Researcher: The target is YbeY, an endoribonuclease from Pseudomonadota. Its sequence is MRLNLSVQYACARDGCPPRTDVLRWVRAALDEEVVLRADITVRFVDADEGRALNVDYRGRDYATNVLSFPYEQGAHLAGDLVVCQPVLATEASAQCKPFAQHAAHLIVHGTLHLQGRDHETSDADAEAMETEERRILAGLGLPDPYADDC

The starting design, a 93-residue minibinder, is DEEEEKERLKRIKKILDKYAKDLKKLGFHVSPATDDNTGKKGFKVILVKKIKESESEKKKKGIKKLLKFFRNQRMKSSPEEVEARLRQLRKLQ

Here is the predicted structure of the unmutated complex.
Amino acid sequence: MRLNLSVQYACARDGCPPRTDVLRWVRAALDEEVVLRADITVRFVDADEGRALNVDYRGRDYATNVLSFPYEQGAHLAGDLVVCQPVLATEASAQCKPFAQHAAHLIVHGTLHLQGRDHETSDADAEAMETEERRILAGLGLPDPYADDC
Amino acid sequence: DEEEEKERLKRIKKILDKYAKDLKKLGFHVSPATDDNTGKKGFKVILVKKIKESESEKKKKGIKKLLKFFRNQRMKSSPEEVEARLRQLRKLQ
């Protein structure tokens, strides 16, 4: 499997994960039995850009944590992830999680969405996706993202 | 060389602004970008609207071609080439 990853920082880089971490998280979330080539951009944005994208994509006038824009799926995966850094930081703080731990979960989550996973169609689909996220994050040495909050 | 690259990007930005309404109507979001892997400056184009099944094959193909054009990390296209592609996109509306 070949991954061509572009990471873009459209906000303060100090508040974002380094490219090496993003690469590790995206690669861990790709299904190597299906995906032969992946062309993915992960773009970190401020609240203004995050809000604008969410209005345009989902019709909702607020910034959300991650948006997934799939363009091609299957053996050739192509898509964009947009991660709103201020929302990520706020959520990590509210959940008493290290920033990098929450970022890893969101990027794994968004990468599964790019591949066609959906948590909005049924409770069974949501549980299957959460199970896969736990498995992937455990393989990265990270704790269960769905454990109790503080 | 850096002066020439800055001028090329400035001209491309003017062209993107000229076609901003056309891009927005088709569901494109355009932002400045610097690729951390290569260090190259350019523009990121994101398709923020799902392509409806009812859209003509010509329109779907045109949108996908523009996405491919901008996803190319060796985005060394001249301002004239960018504008030619955006003119074709305008015909899709």
């Amino acid at each position: 499997m070949r991954l061509n990853l572009s990471v873009q920082y459209a906000c303060a880089r100090d508040g974002c994960p380094p490219r090496t971490d993003v690469l590790r998280w995206v690669r861990a979330a790709l299904d190597e039995e299906v995906v032969l080539r992946a062309d993915i951009t992960v773009r970190f944005v401020d609240a203004d850009e995050g809000r604008a994208l969410n209005v345009d994509y989902r019709g909702r006038d607020y910034a959300t944590n991650v948006l997934s824009f799939p363009y091609e799926q299957g053996a050739h995966l192509a898509g964009d992830l947009v991660v709103c850094q201020p929302v990520l930081a706020t959520e990590a703080s509210a959940q008493c999680k290290p920033f990098a731990q929450h970022a890893a979960h969101l990027i794994v989550h968004g990468t599964l969405h790019l591949q066609g996973r959906d948590h909005e169609t049924s409770d069974a689909d949501a549980e299957a996706m959460e199970t896969e996220e736990r498995r992937i994050l455990a393989g990265l040495g990270l704790p269960d993202p769905y454990a109790d909050d503080c | 060389d850096e002066e020439e690259e800055k001028e090329r990007l400035k001209r491309i930005k003017k062209i993107l602004d000229k076609y901003a309404k056309d891009l927005k109507k088709l569901g494109f979001h355009v932002s400045p970008a610097t690729d951390d892997n290569t260090g190259k400056k350019g523009f990121k184009v994101i398709l923020v609207k799902k392509i409806k099944e009812s859209e003509s094959e010509k329109k779907k193909k045109g949108i996908k071609k523009l996405l491919k054009f901008f996803r190319n990390q060796r985005m060394k296209s001249s301002p004239e080439e960018v504008e030619a592609r955006l003119r074709q996109l305008r015909k899709l509306q």

Where does it sit?

Modeller: Against the target's beta strands and a neighbouring helix. Every structure and binding outcome here is computed, with none of it measured.

Researcher: Binder Val48, in a loop, packs against target Asp56, Tyr57 and Phe69. True or false: proline in place of Val48 would cost predicted binding.

Modeller: True, by a large margin. No reliable pose emerges. Proline restricts the backbone and lacks an amide hydrogen, so it may distort the loop that holds valine against those aromatic rings.

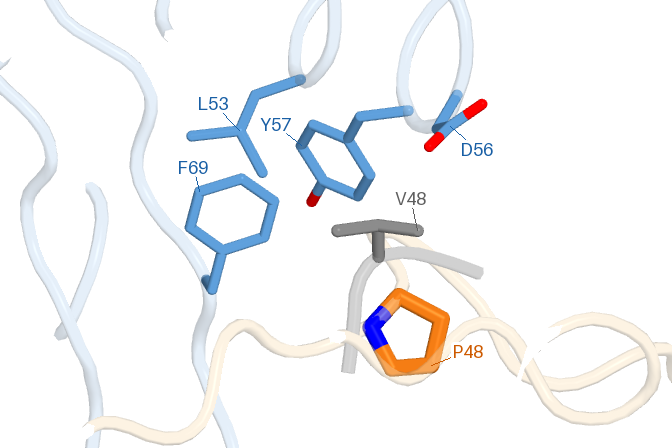
Proline in place of Val48, overlaid on the earlier pose near target Leu53, Asp56, Tyr57 and Phe69, with the old side chain gray, the new orange and the target blue. In every panel, a dashed line is a polar contact in that particular model; the discussion ignores those that don't recur across predictions.

Researcher: Binder Arg71, in the second helix, rests on target Tyr71. Hypothetically, would histidine in place of Arg71 make binding worse or better?

Modeller: Neither, in the predictions, so the starting design stays. Histidine touches target Asp39, Tyr71 and Gly79, and hydrogen-bonds to Asp80 and the Asp39 backbone. Meanwhile binder Lys44 loses its hydrogen bond to target Thr41, and binder Leu47 its packing on Tyr71. Gains and losses may cancel.

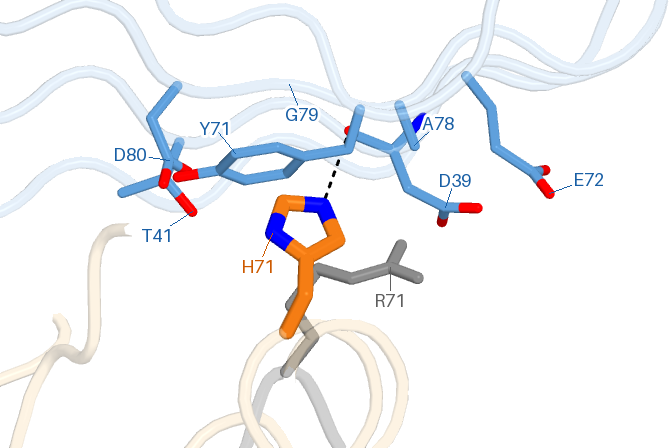
Histidine in place of Arg71, with target Asp39, Tyr71, Gly79 and Asp80.

Researcher: Binder Asn37, in a loop, only grazes target Arg19. I'm tempted to drop aspartate in place of Asn37 from the panel. Would I miss a better binder?

Modeller: Yes, keep it. It is predicted to bind better and becomes the best design so far. Aspartate settles against Arg19, although binder Leu47 loses its packing on target Tyr71. A negative charge in nearly the same shape probably suits the positive arginine.

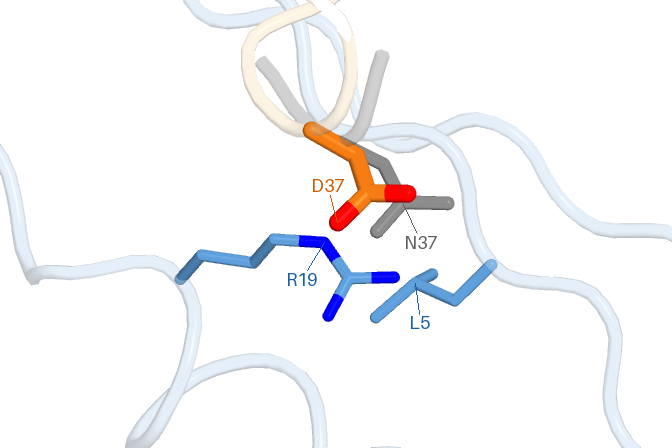
Aspartate in place of Asn37, with target Leu5 and Arg19.

Researcher: Next door, binder Asp36 now makes a backbone hydrogen bond with target Val7, packs on Val7 and Tyr9, and forms a salt bridge with Arg13. True or false: glutamate in place of Asp36 would cost binding.

Modeller: True, and the predicted loss is large. Glutamate keeps Tyr9 and Arg13 and reaches target Arg19, but loses Val7, while binder Asp37 comes off Arg19. The charge is unchanged, so the extra length probably unsettles the loop.

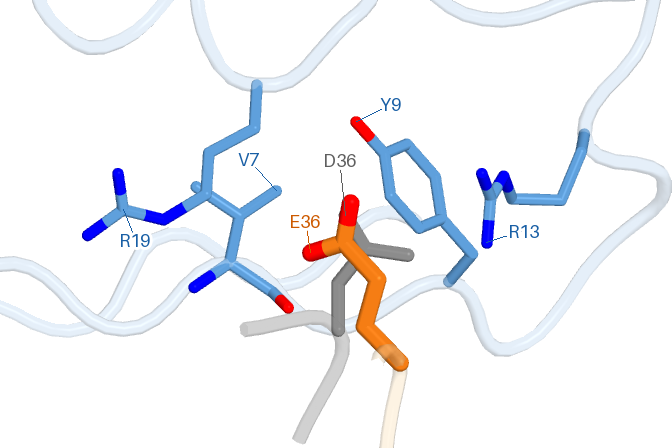
Glutamate in place of Asp36, with target Val7, Tyr9, Arg13 and Arg19.

Researcher: Given those same aspartate contacts, would methionine in place of Asp36 be worse or better?

Modeller: Far worse in the model, with no dependable pose. Methionine is longer and cannot form a salt bridge. Together with glutamate, it suggests this spot needs a short side chain, probably an acidic one.

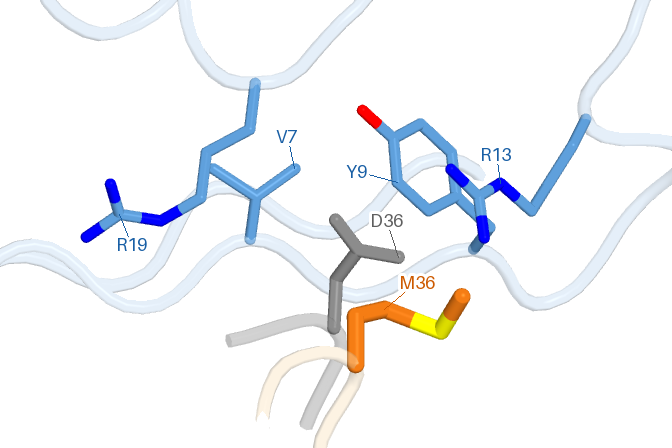
Methionine in place of Asp36, with target Val7, Tyr9, Arg13 and Arg19.

Researcher: One variant has arginine in place of Pro32, glutamate in place of Asp37, phenylalanine in place of Val45 and valine in place of Ile46. Pro32's backbone bonds to target Arg43, and Asp37 touches Arg19. In the binder's second strand, Val45 brushes target Tyr71 and Asp80, and Ile46 packs on Leu53 and Phe69. Would dropping it lose a better binder?

Modeller: No, predicted binding declines. Arg32 keeps the backbone bond, Glu37 forms a salt bridge with target Arg19, and Phe45 stays marginal. Val46 retains Phe69 but loses Leu53. That thinner packing may matter, though the substitutions can't be separated here.

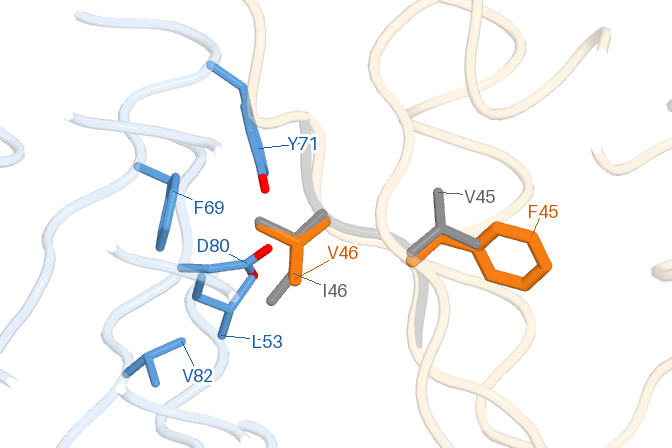
Valine in place of Ile46 and phenylalanine in place of Val45, with target Leu53, Phe69, Tyr71 and Asp80.

Researcher: Take valine in place of Ile46 alone, at that contact with target Leu53 and Phe69. True or false: it would cost binding.

Modeller: True. Predicted binding falls sharply, and the pose becomes uncertain. Isoleucine's extra carbon probably helps fill this hydrophobic patch. The contacts don't explain why the combined variant suffers less.

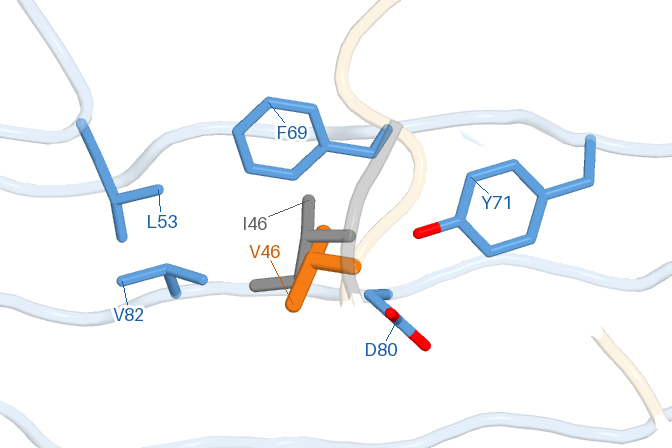
Valine in place of Ile46, with target Leu53 and Phe69.

Researcher: Now the binder's loops: valine in place of Thr34, glycine in place of Asp35, phenylalanine in place of Val48 and lysine in place of Arg74. Thr34 skims target Val7 to Tyr9, Asp35 hydrogen-bonds to Ser6, Val48 meets Asp56, Tyr57 and Phe69, and Arg74 grazes Ser6. Worse or better?

Modeller: Worse, as computed. Phe48 keeps valine's partners, Val34 stays peripheral and Lys74 has no lasting contact. Gly35 makes a backbone bond with target Tyr9, but binder Asp36 loses Tyr9, Arg13 and its Val7 backbone bond. A shifted loop could be responsible, though no substitution is isolated.

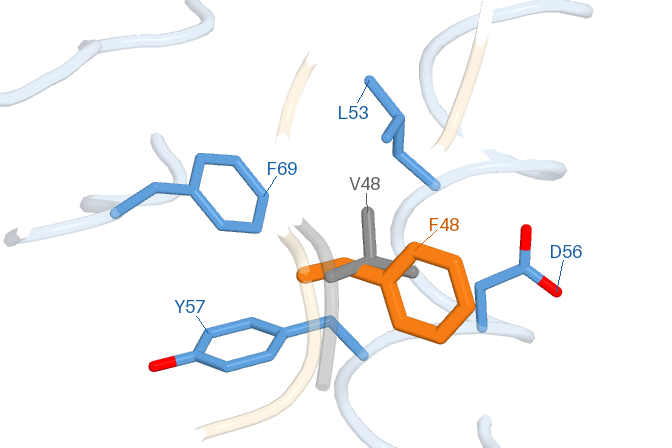
Phenylalanine in place of Val48, with target Leu53, Asp56, Tyr57 and Phe69.

Researcher: Binder His29, in the first strand, lies against target Leu53. If I drop arginine in place of His29, do I miss an improvement?

Modeller: No, drop it. Predicted binding is much weaker, with no trustworthy pose. A compact ring may suit the leucine surface better than a long, charged chain.

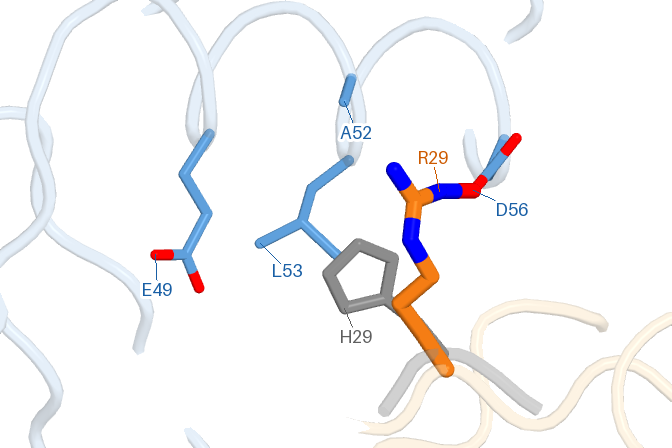
Arginine in place of His29, with target Glu49, Ala52, Leu53 and Asp56.

Researcher: Binder Lys44, in the second strand, packs on target Gln8, Thr41 and Asp80 and forms a salt bridge with Asp80. True or false: proline in place of Lys44 would cost binding.

Modeller: True, heavily, in the prediction. The binder finds no convincing position. Proline removes the charge and fits strands poorly, and either could explain it.

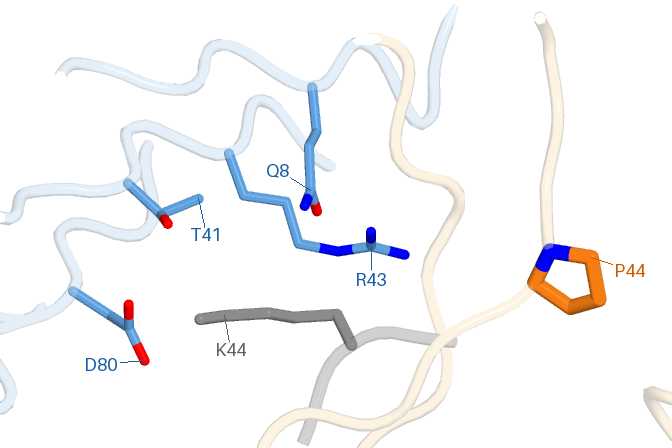
Proline in place of Lys44, overlaid on the earlier pose near target Gln8, Thr41, Arg43 and Asp80.

Researcher: Binder Arg74 only grazes target Ser6. Would glycine in place of Arg74 hurt or help?

Modeller: Neither. Modelled binding is about the same, so the best design so far stands. Glycine makes no stable contact. Binder Arg71 trades its salt bridge with target Glu72 for contacts with Asp39, Tyr71 and Gly79. The side chain at 74 seems to contribute little here.

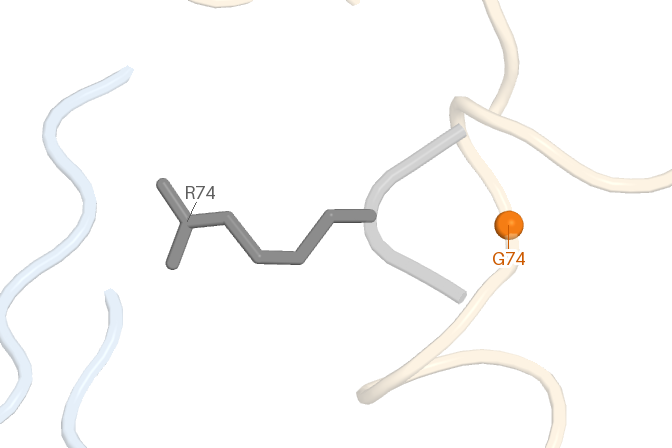
Glycine in place of Arg74, with the old binder overlaid on the new pose.

Researcher: Consider proline in place of Lys44, methionine in place of Ile46, phenylalanine in place of Leu67 and lysine in place of Arg74. Lys44 pairs with target Asp80, Ile46 covers Leu53 and Phe69, the second helix's Leu67 meets Tyr71, and Arg74 skims Ser6. Would dropping this forfeit a better binder?

Modeller: No, it is predicted to be far worse, without a credible pose. Pro44 does that alone, so this says little about the others.

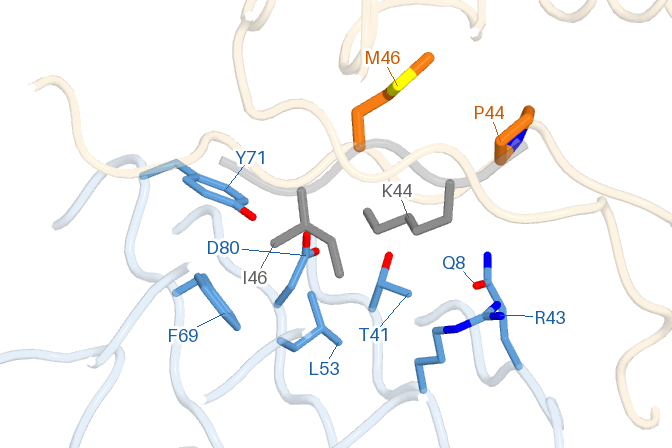
Methionine in place of Ile46 and proline in place of Lys44, with target Gln8, Thr41, Leu53, Phe69 and Asp80.

Researcher: Another variant has serine in place of Ala20, alanine in place of Ser31, methionine in place of Glu55 and lysine in place of Gln73. Of these binder residues, only Ser31, in the first strand, has a steady contact: a hydrogen bond to target Glu49. True or false: this would cost binding.

Modeller: False. It gains predicted binding, and all four carry forward with Asp37 as the best design so far. Ala31 merely brushes target Arg43 and Glu49, and the other three have no steady contact. Binder Leu47 regains its packing on target Tyr71, but the loop from Asp35 to Asp37 loses some contacts. The contacts don't really explain the gain, and no single substitution can take credit.

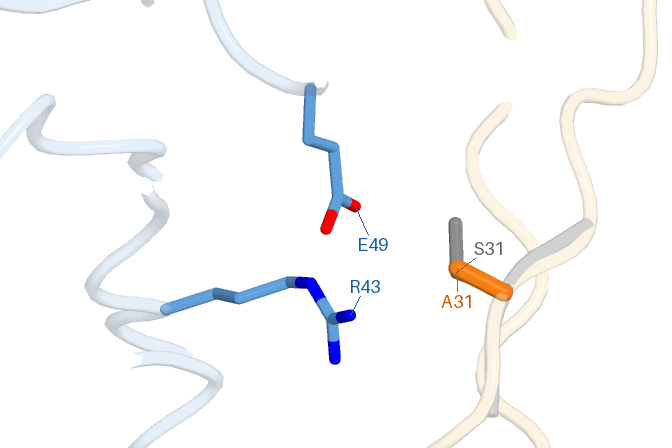
Alanine in place of Ser31, with target Arg43 and Glu49.

Researcher: On that design, take leucine in place of Pro32, leucine in place of Val45, glutamate in place of Lys64 and lysine in place of Arg74. Pro32's backbone bonds to target Arg43, Val45 and Lys64 graze Tyr71, and Arg74 now hydrogen-bonds to Asn4. Worse or better?

Modeller: Worse, the model says. Leu32 keeps the backbone bond and Leu45 remains marginal. Lys74 loses target Asn4, and Glu64, in the second helix, sits near target Glu72. Repulsion between those acids may contribute, but it isn't isolated.

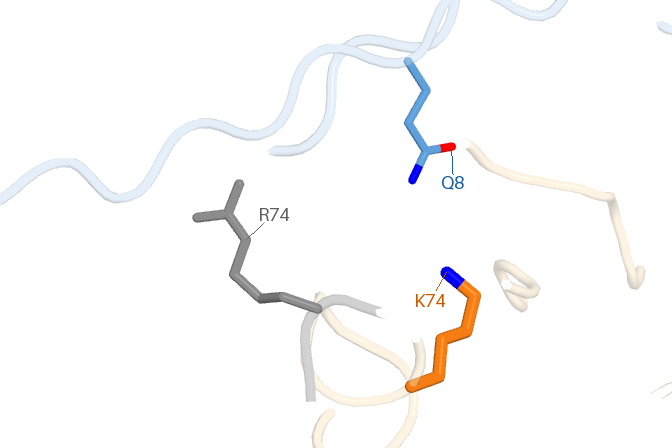
Lysine in place of Arg74, with the old binder overlaid on the new pose near target Gln8.

Researcher: How about glutamate in place of Asp36, serine in place of Lys44, histidine in place of Arg74 and serine in place of Met75? Asp36 now engages target Val7 and Arg19, Lys44 holds Gln8, Thr41 and Asp80, Arg74 bonds to Asn4, and Met75 brushes Gln8. Would dropping it mean missing a gain?

Modeller: No, predicted binding drops steeply. Glu36 again loses target Val7, contacting Tyr9, Arg13 and Arg19. Ser44 gives up the Asp80 salt bridge, and His74 and Ser75 make no lasting contact. Glu36 is costly alone, and the lost lysine may add to that.

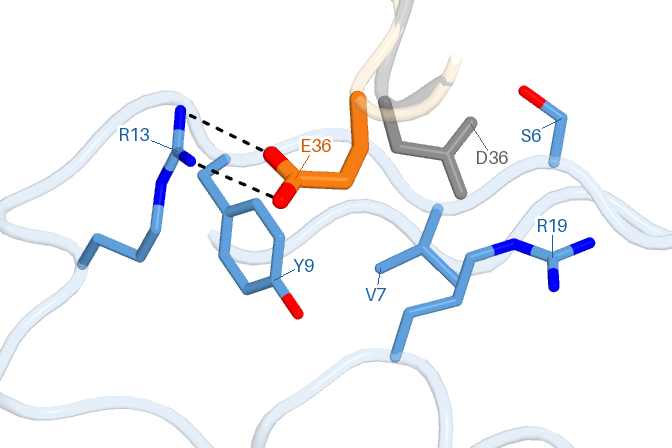
Glutamate in place of Asp36, with target Val7, Tyr9, Arg13 and Arg19.

Researcher: Take glutamate in place of Asp36, valine in place of Ile46, valine in place of Leu47 and alanine in place of Arg71. Asp36 holds target Val7 and Arg19, Ile46 meets Phe69, Leu47 packs on Tyr71 with a backbone hydrogen bond, and Arg71 touches Asp39. True or false: this would cost binding.

Modeller: True, with a large predicted loss and no settled pose. Glu36 and Val46 are each damaging alone and probably suffice, leaving the other two unjudged.

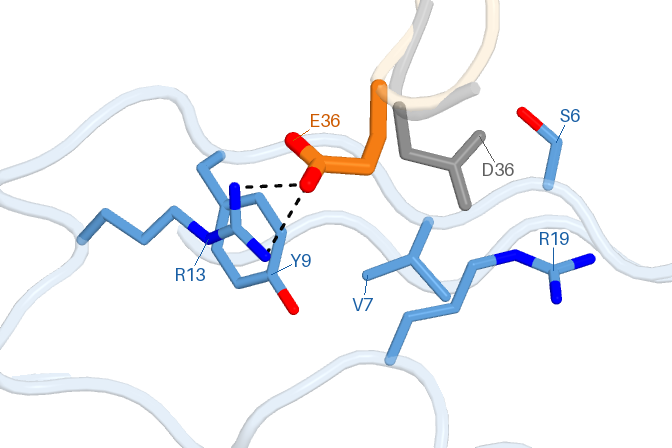
Glutamate in place of Asp36, with target Val7, Tyr9, Arg13 and Arg19.

Researcher: Binder Val82, in the third helix, has no steady target contact. Would isoleucine in place of Val82 be worse or better?

Modeller: Worse, in the prediction. Isoleucine has no steady contact either. Binder Asp36 gains a backbone bond with target Val7, while binder Arg71 and Arg74 lose target Asp39 and Asn4. The added bulk might shift the helices, but the cause is unclear.

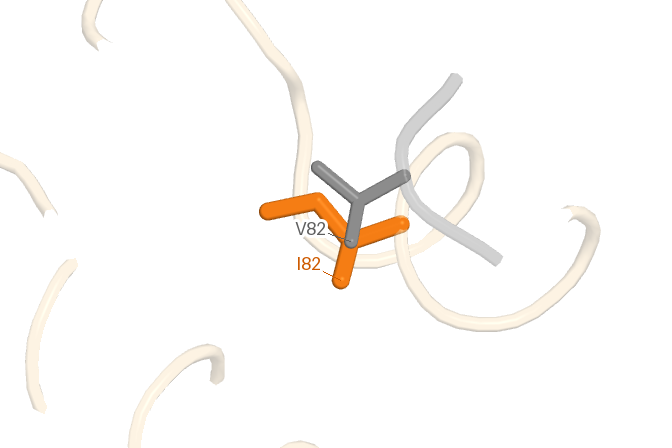
Isoleucine in place of Val82, with no target residue close enough to show.

Researcher: Consider arginine in place of Ile46, tyrosine in place of Leu47, leucine in place of Lys64 and isoleucine in place of Leu67. Ile46 packs on target Phe69, Leu47 and Leu67 on Tyr71, and Lys64 grazes Tyr71. Would dropping it lose a better binder?

Modeller: No, it is expected to bind far worse, and no reliable pose appears. A charge against Phe69 and reshaped packing around Tyr71 are plausible causes, but can't be told apart.

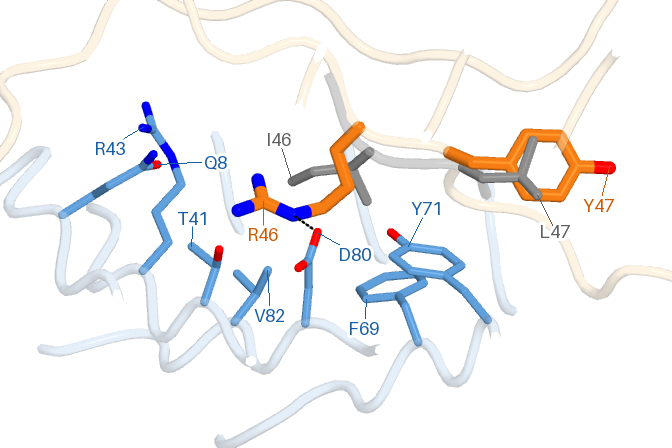
Arginine in place of Ile46 and tyrosine in place of Leu47, with target Phe69, Tyr71 and Asp80.

Researcher: Which design comes out best overall?

Modeller: The one with Ser20, Ala31, Asp37, Met55 and Lys73. Its modelled interface is confident, and it is predicted to bind far better than the start. Its sequence is DEEEEKERLKRIKKILDKYSKDLKKLGFHVAPATDDDTGKKGFKVILVKKIKESMSEKKKKGIKKLLKFFRNKRMKSSPEEVEARLRQLRKLQ

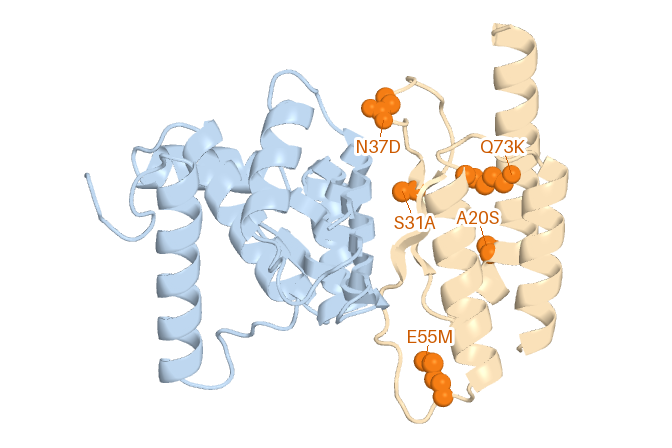
The whole final complex, with the target pale blue, the binder pale orange and side chains that differ from the start as orange spheres.

Researcher: So what does this target want from a binder?

Modeller: The predictions favor hydrophobic packing beside matched charges. Binder Ile46 and Val48 cover target Phe69, with Val48 also reaching Asp56 and Tyr57. Binder Leu47 and Leu67 rest on target Tyr71, though neither is varied alone, and compact His29 lies on target Leu53. Short acids at binder positions 36 and 37 form salt bridges with target Arg19, and binder Lys44 with target Asp80. Positions 71 and 74 look more tolerant.

The predictions argue against proline at binder positions 44 or 48, longer side chains at 36, valine at 46 and arginine at 29. Even subtle substitutions away from the interface, such as isoleucine at 82, can lower computed binding.